Designing a minibinder against a heavy-metal resistance protein

The target is a heavy-metal resistance protein from Tepidimonas taiwanensis, possibly just one domain of it. Its site is largely helical and rich in methionine, alanine and arginine.

Target sequence: MGTMATMARWSTAAALVAALAAPAAWAYGGKGMHGPMGMDGGPMMGAPMMEDGARRERMLERMAERLQLKPEQREQVRALAERSAQAMRPLHEEMRQLREEQRKLWQAPQLDEAAIAALRERTLRLHERIVTQREQAMLEMARILTPEQRQRMAQGFGEHRRHGHHGPAR

Starting binder, 76 residues: SEEEDEEIDEMFDQAHEKIKEVIERRFGDSISEEEKEILVMQLYMLLFLPMLQNGFDADDDEEVDRKVEEFLDDIL

In silico complex, binder last:
Amino acid sequence: MGTMATMARWSTAAALVAALAAPAAWAYGGKGMHGPMGMDGGPMMGAPMMEDGARRERMLERMAERLQLKPEQREQVRALAERSAQAMRPLHEEMRQLREEQRKLWQAPQLDEAAIAALRERTLRLHERIVTQREQAMLEMARILTPEQRQRMAQGFGEHRRHGHHGPAR
Amino acid sequence: SEEEDEEIDEMFDQAHEKIKEVIERRFGDSISEEEKEILVMQLYMLLFLPMLQNGFDADDDEEVDRKVEEFLDDIL
């Protein structure tokens, strides 16, 4: 009887930890080699900060309207997004390098087991840094928002659900 | 433009709905509604910053769903 409630609490904690650890495949541009996602930009991990600053600003503007951010909160979110991207970019670049090294080691005619084990250790430490950066960024975001704004985020940014059915205008 | 605003709003709504759907599918009977709301908030905060920085085609519904699903499948 109480087992389900106990499992639910442990599952919630495990889900949060796993979410912080999740690989950022789309932050890596992990769409493979021919997503039509803005062309040559598809492969670069977190790279296209300069790709379209206008679109980034529109996204921030839409978020600010939906969460009712004050102007200073909007600036704090913008600065946080920039700091987070700057902190994550070298981590994503190193992860890509480690994946390339892994491919070389496993395709080699002779398997260098000591090098494979060392690569695993480096990858685990890098993953820990990624998780730490994600958690720090999430906590900073939470501190910028009021409790009411955090609740709006949980509920889909307020009550204005999209029923619009005009088809994607593209 | 207003068309871009609608696409971006739709992307936010779609990502939110996908997160809720995955949480319900994986934990629906195991956690309370309050716990689900907390998870939705946390997962959306976790995804929003890279979404803002990396961008993706807001008018490609399948890409938004796929990226959110891939992220959550890796962790759940």

All structures and outcomes here are computed, and none has been tested by experiment. Each candidate edits the binder and is compared with the parent sequence, the best design so far.

1. Problem: What does D57E do in the binder's loop? Solution: Predicted affinity is higher, and the edit is kept. D57 has no stable contact, whereas E57, in an altered pose, forms a salt bridge with target R55. The extra methylene probably brings the charge within reach.

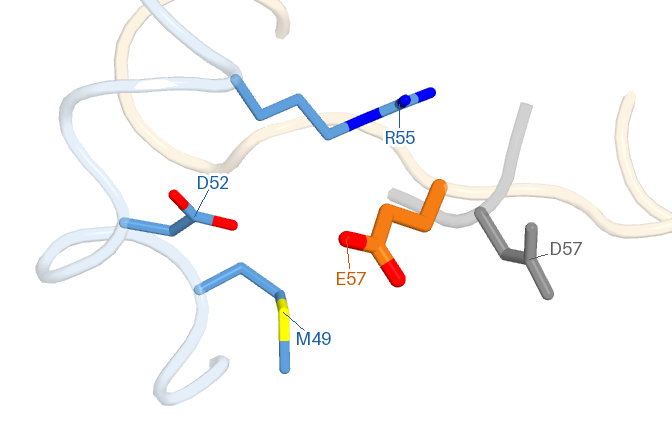
D57E near target D52 and R55, with the old binder overlaid on the new pose, the old side chain gray, the new one orange and target residues blue. Throughout, dashed lines are the polar contacts of just the one model drawn; a bond that most other predictions lack is treated as absent in the text.

2. Problem: How does M45Q fare in helix 2? Solution: It is predicted to bind much more weakly and is dropped. M45 nestles among target M138, M141, A142, R150 and M153, while Q45 meets only M153 and A154 as the binder moves. A polar amide likely suits this greasy patch poorly.

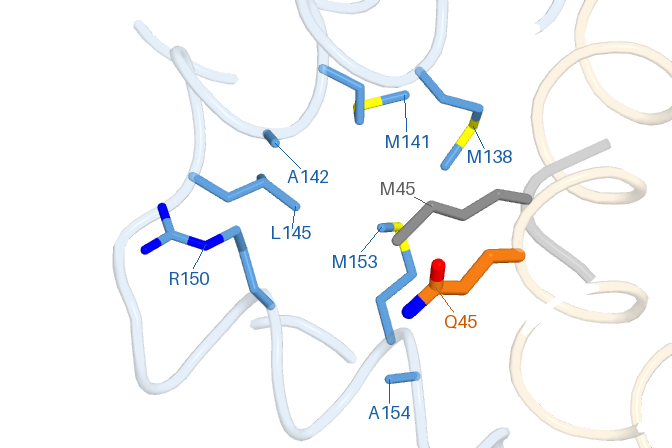
M45Q with target M138, M141, M153 and A154.

3. Problem: What follows from I75V in helix 3? Solution: The rank is essentially unchanged, so the parent sequence stays. Both side chains rest against target R134, suggesting that the extra carbon of isoleucine matters little.

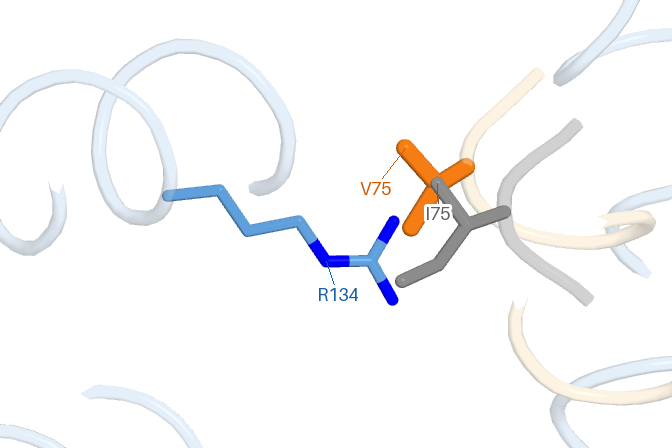
I75V beside target R134.

4. Problem: What about M45I together with I75V? Solution: The pair is predicted to improve binding, and both edits are carried forward. I45 retains target M138, M141 and M153 but gives up A142 and R150, and V75 only grazes target R134. Since I75V alone is neutral, M45I probably drives the gain, perhaps by filling the patch with a less flexible hydrophobic group.

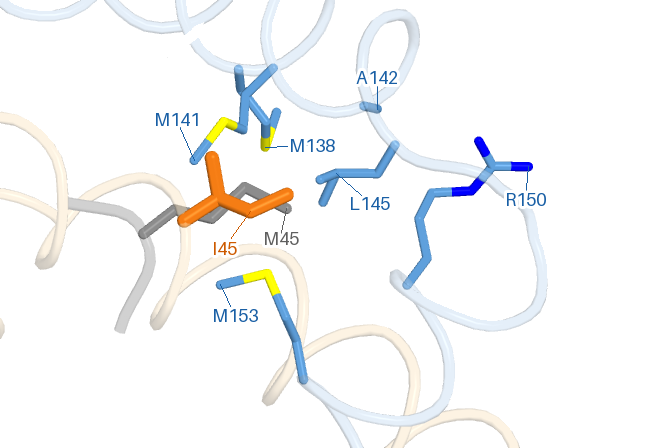
M45I among target M138, M141 and M153.

5. Problem: How do F12W in helix 1 and L49V in helix 2 perform? Solution: The candidate ranks lower and is discarded. W12 gains a hydrogen bond to the backbone of target M59 but loses F12's contacts with R62 and R66. L49 fits against target L80, A81 and A137, whereas the shorter V49 merely brushes its neighbors. Either edit could be responsible.

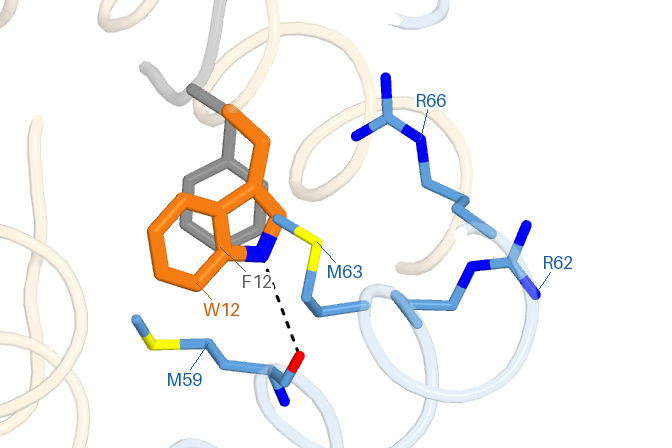
F12W with target M59, R62, M63 and R66.

6. Problem: What is the effect of E57N? Solution: Predicted affinity is lower, so E57 remains. Glutamate lies along target R55, while asparagine hydrogen-bonds to it in a changed pose. With aspartate also ranking below glutamate, length seems to matter here, possibly alongside charge.

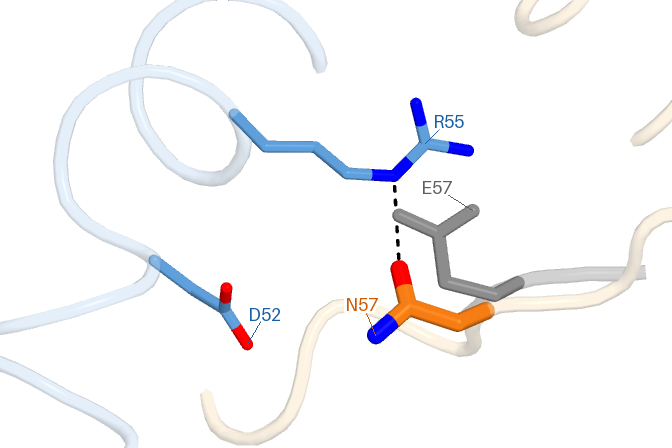
E57N near target D52 and R55, with the old binder overlaid on the new pose.

7. Problem: How does the loop respond to F56Y? Solution: The edit is predicted to impair binding severely and is rejected. F56 touches target W26 and makes a backbone hydrogen bond with target R55. Y56 loses both and meets target M59 instead, so the added hydroxyl may favor a different seating of the loop.

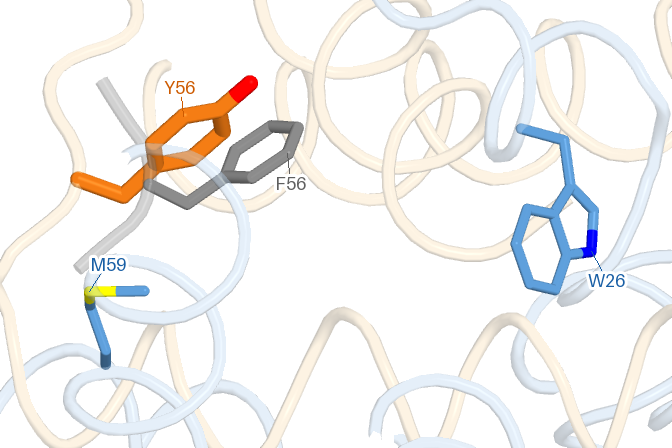
F56Y with target W26 and M59.

8. Problem: What happens with F48Y in helix 2? Solution: It is inferior by the score and is set aside. The ring keeps target M63 but trades M141 for M153 as the binder repositions. A hydroxyl is plausibly costly to bury among methionines.

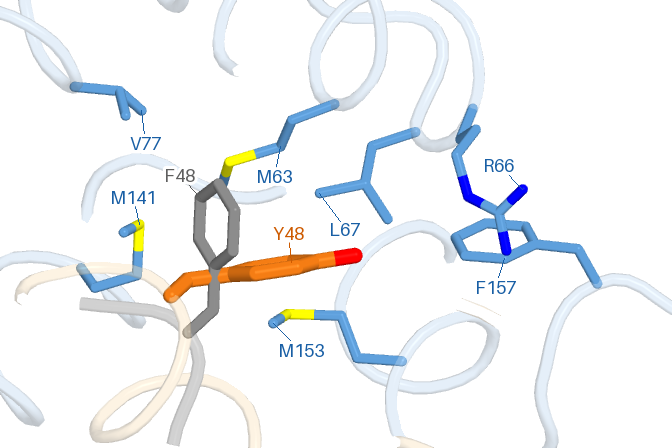
F48Y with target M63, M141 and M153.

9. Problem: What comes of E4Q in helix 1 with Q53R in helix 2? Solution: This candidate ranks far lower, and neither edit is kept. Position 4 loses its charge and its salt bridge to target R55. R53 stays against target A81 and A85 but exchanges a hydrogen bond to the E82 backbone for a backbone one with target R56. Both edits make the binder more positive, which may suit an arginine-rich site badly, though their effects cannot be separated.

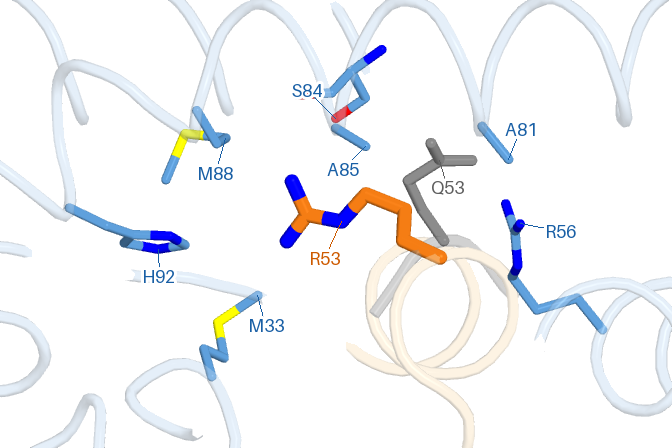
Q53R with target R56, A81 and A85.

10. Problem: What does P50H do in helix 2? Solution: It is predicted to bind more tightly and becomes the parent sequence. P50 touches target A27, while H50 has no persistent partner, so its own contacts do not explain the gain. Removing proline may relax the helix: in the new pose, binder F48 reaches target L60, and binder Q53 hydrogen-bonds to target S84 and the A81 backbone.

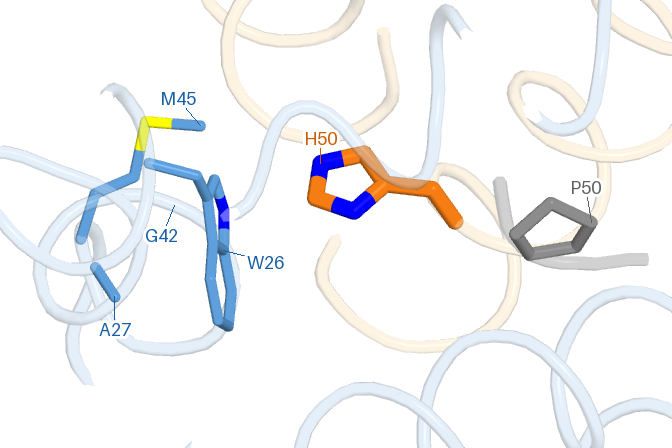
P50H with target W26 and A27.

11. Problem: How do I8K in helix 1 and L46I in helix 2 fare? Solution: Predicted affinity is much lower, and both are dropped. I8 sits against target R58, M59 and R62, contacts that K8 loses entirely, while I46 preserves leucine's contacts with target R134 and M138. Lysine between arginines is the likelier culprit, but neither edit is tested alone.

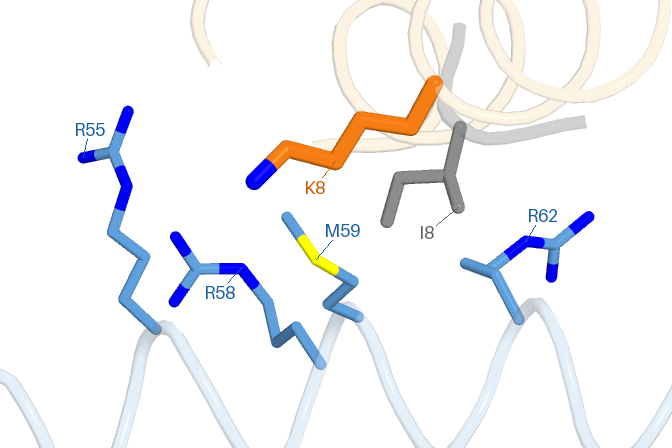
I8K with target R58, M59 and R62.

12. Problem: What follows from E10Y in helix 1 with V40I in helix 2? Solution: The candidate ranks about level with the parent sequence, which stays. Y10 leans on target H166, where E10 just skims H165, and I40 meets target A154 as valine does. The added bulk appears to offer little.

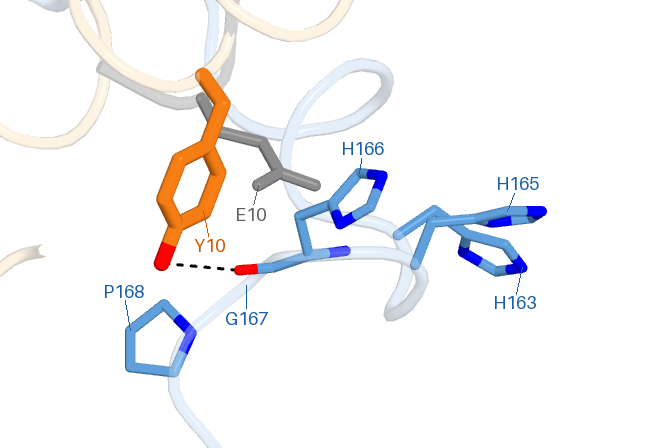
E10Y near target H165 and H166.

13. Problem: What about I45M with E70W in helix 3? Solution: Predicted affinity hardly changes, and neither is adopted. M45 keeps target M141 and M153 and swaps M138 for A142, while W70 finds target G32, where glutamate has no regular partner. Isoleucine's apparent advantage may therefore depend on context, or W70 may offset its loss.

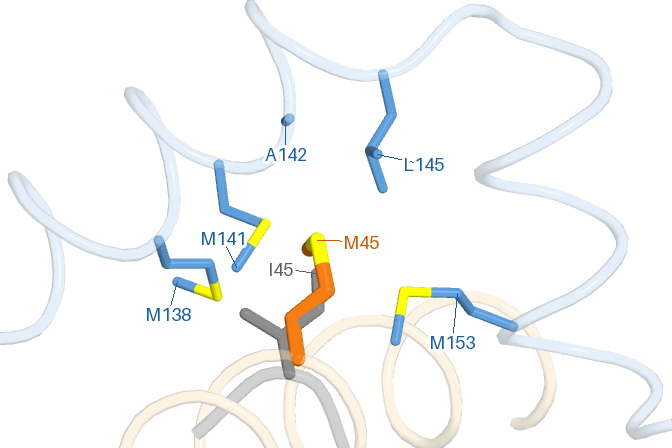
I45M with target M138, M141, A142 and M153.

14. Problem: How does E10R perform? Solution: It is comparable by the score and is not kept. A faint contact with target H165 disappears. Tolerance of a reversed charge suggests that position 10 lies outside the working interface.

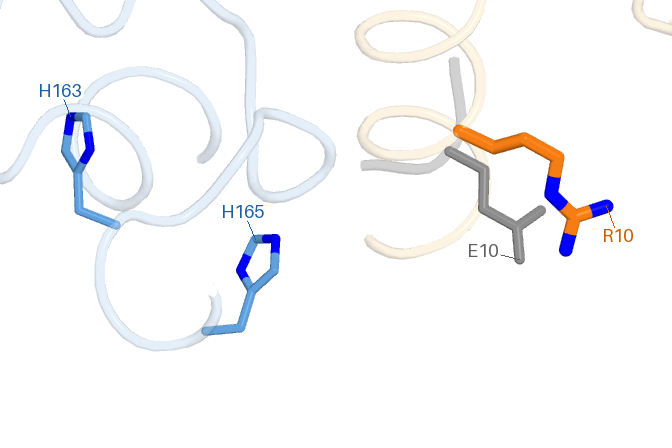
E10R near target H163 and H165.

15. Problem: What is the effect of D74N in helix 3? Solution: Binding is predicted to stay much the same, so D74 remains. A glancing contact with target R134 becomes a backbone hydrogen bond, which apparently adds little.

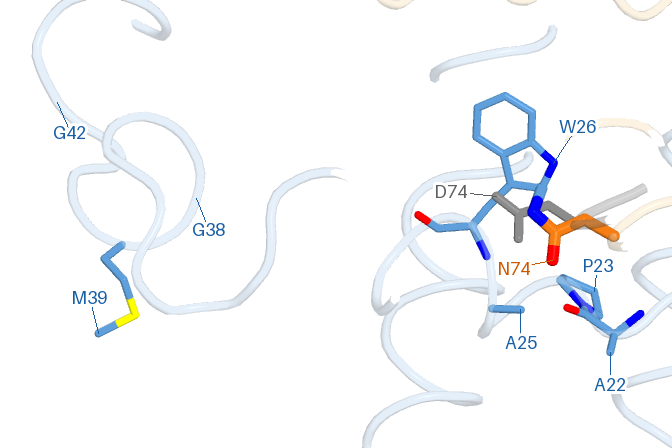
D74N with target A22, P23 and W26.

16. Problem: What does E37L do in helix 2? Solution: The rank holds steady, and the parent sequence is retained. E37 lightly touches target A154 and Q155, while L37 settles against A154, probably too small a contact to matter.

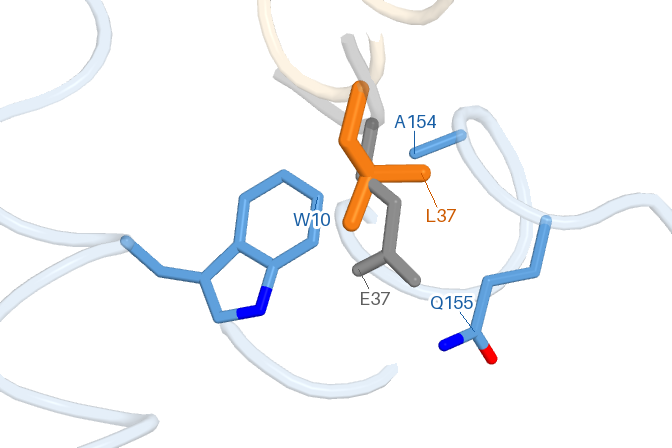
E37L with target A154 and Q155.

The best design overall is candidate 10, carrying M45I, P50H, D57E and I75V. It ranks far higher than the starting binder, and its interface is predicted with confidence.

Final sequence: SEEEDEEIDEMFDQAHEKIKEVIERRFGDSISEEEKEILVMQLYILLFLHMLQNGFEADDDEEVDRKVEEFLDDVL

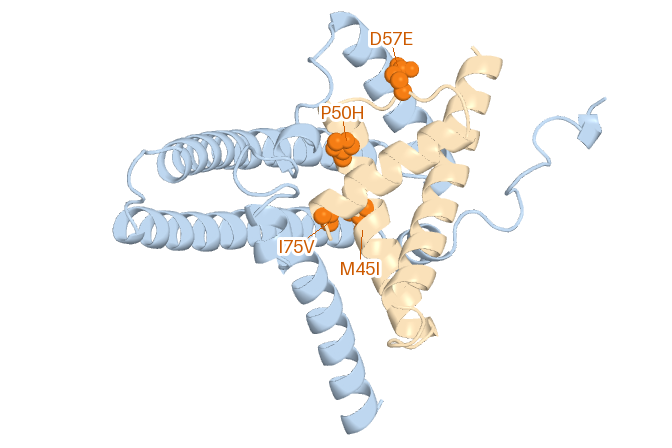
The final complex, with the target pale blue, the binder pale orange and side chains that differ from the start as orange spheres.

The predictions favor a hydrophobic core with acidic residues around it. In binder helix 2, position 45 suits isoleucine or methionine against target M141 and M153, F48 meets target L60, M63 and M141, and L49 covers target L80, A81 and A137. Binder Q53 adds hydrogen bonds, and position 50 does better with histidine than proline. In helix 1, I8 and F12 lie against target M59 and nearby arginines, while E4, D9 and D13 pair with target R58, R62 and R66. The loop favors phenylalanine at 56 and a glutamate at 57 that reaches target R55.

The predictions argue against glutamine at binder position 45, tyrosine at 48 or 56, and a shorter side chain at 57. Less certainly, since these edits come in pairs, they disfavor added positive charge at 8 or 53, lost charge at 4, a larger ring at 12 and a smaller side chain at 49. Positions 10, 37, 74 and 75 appear tolerant of the edits tried.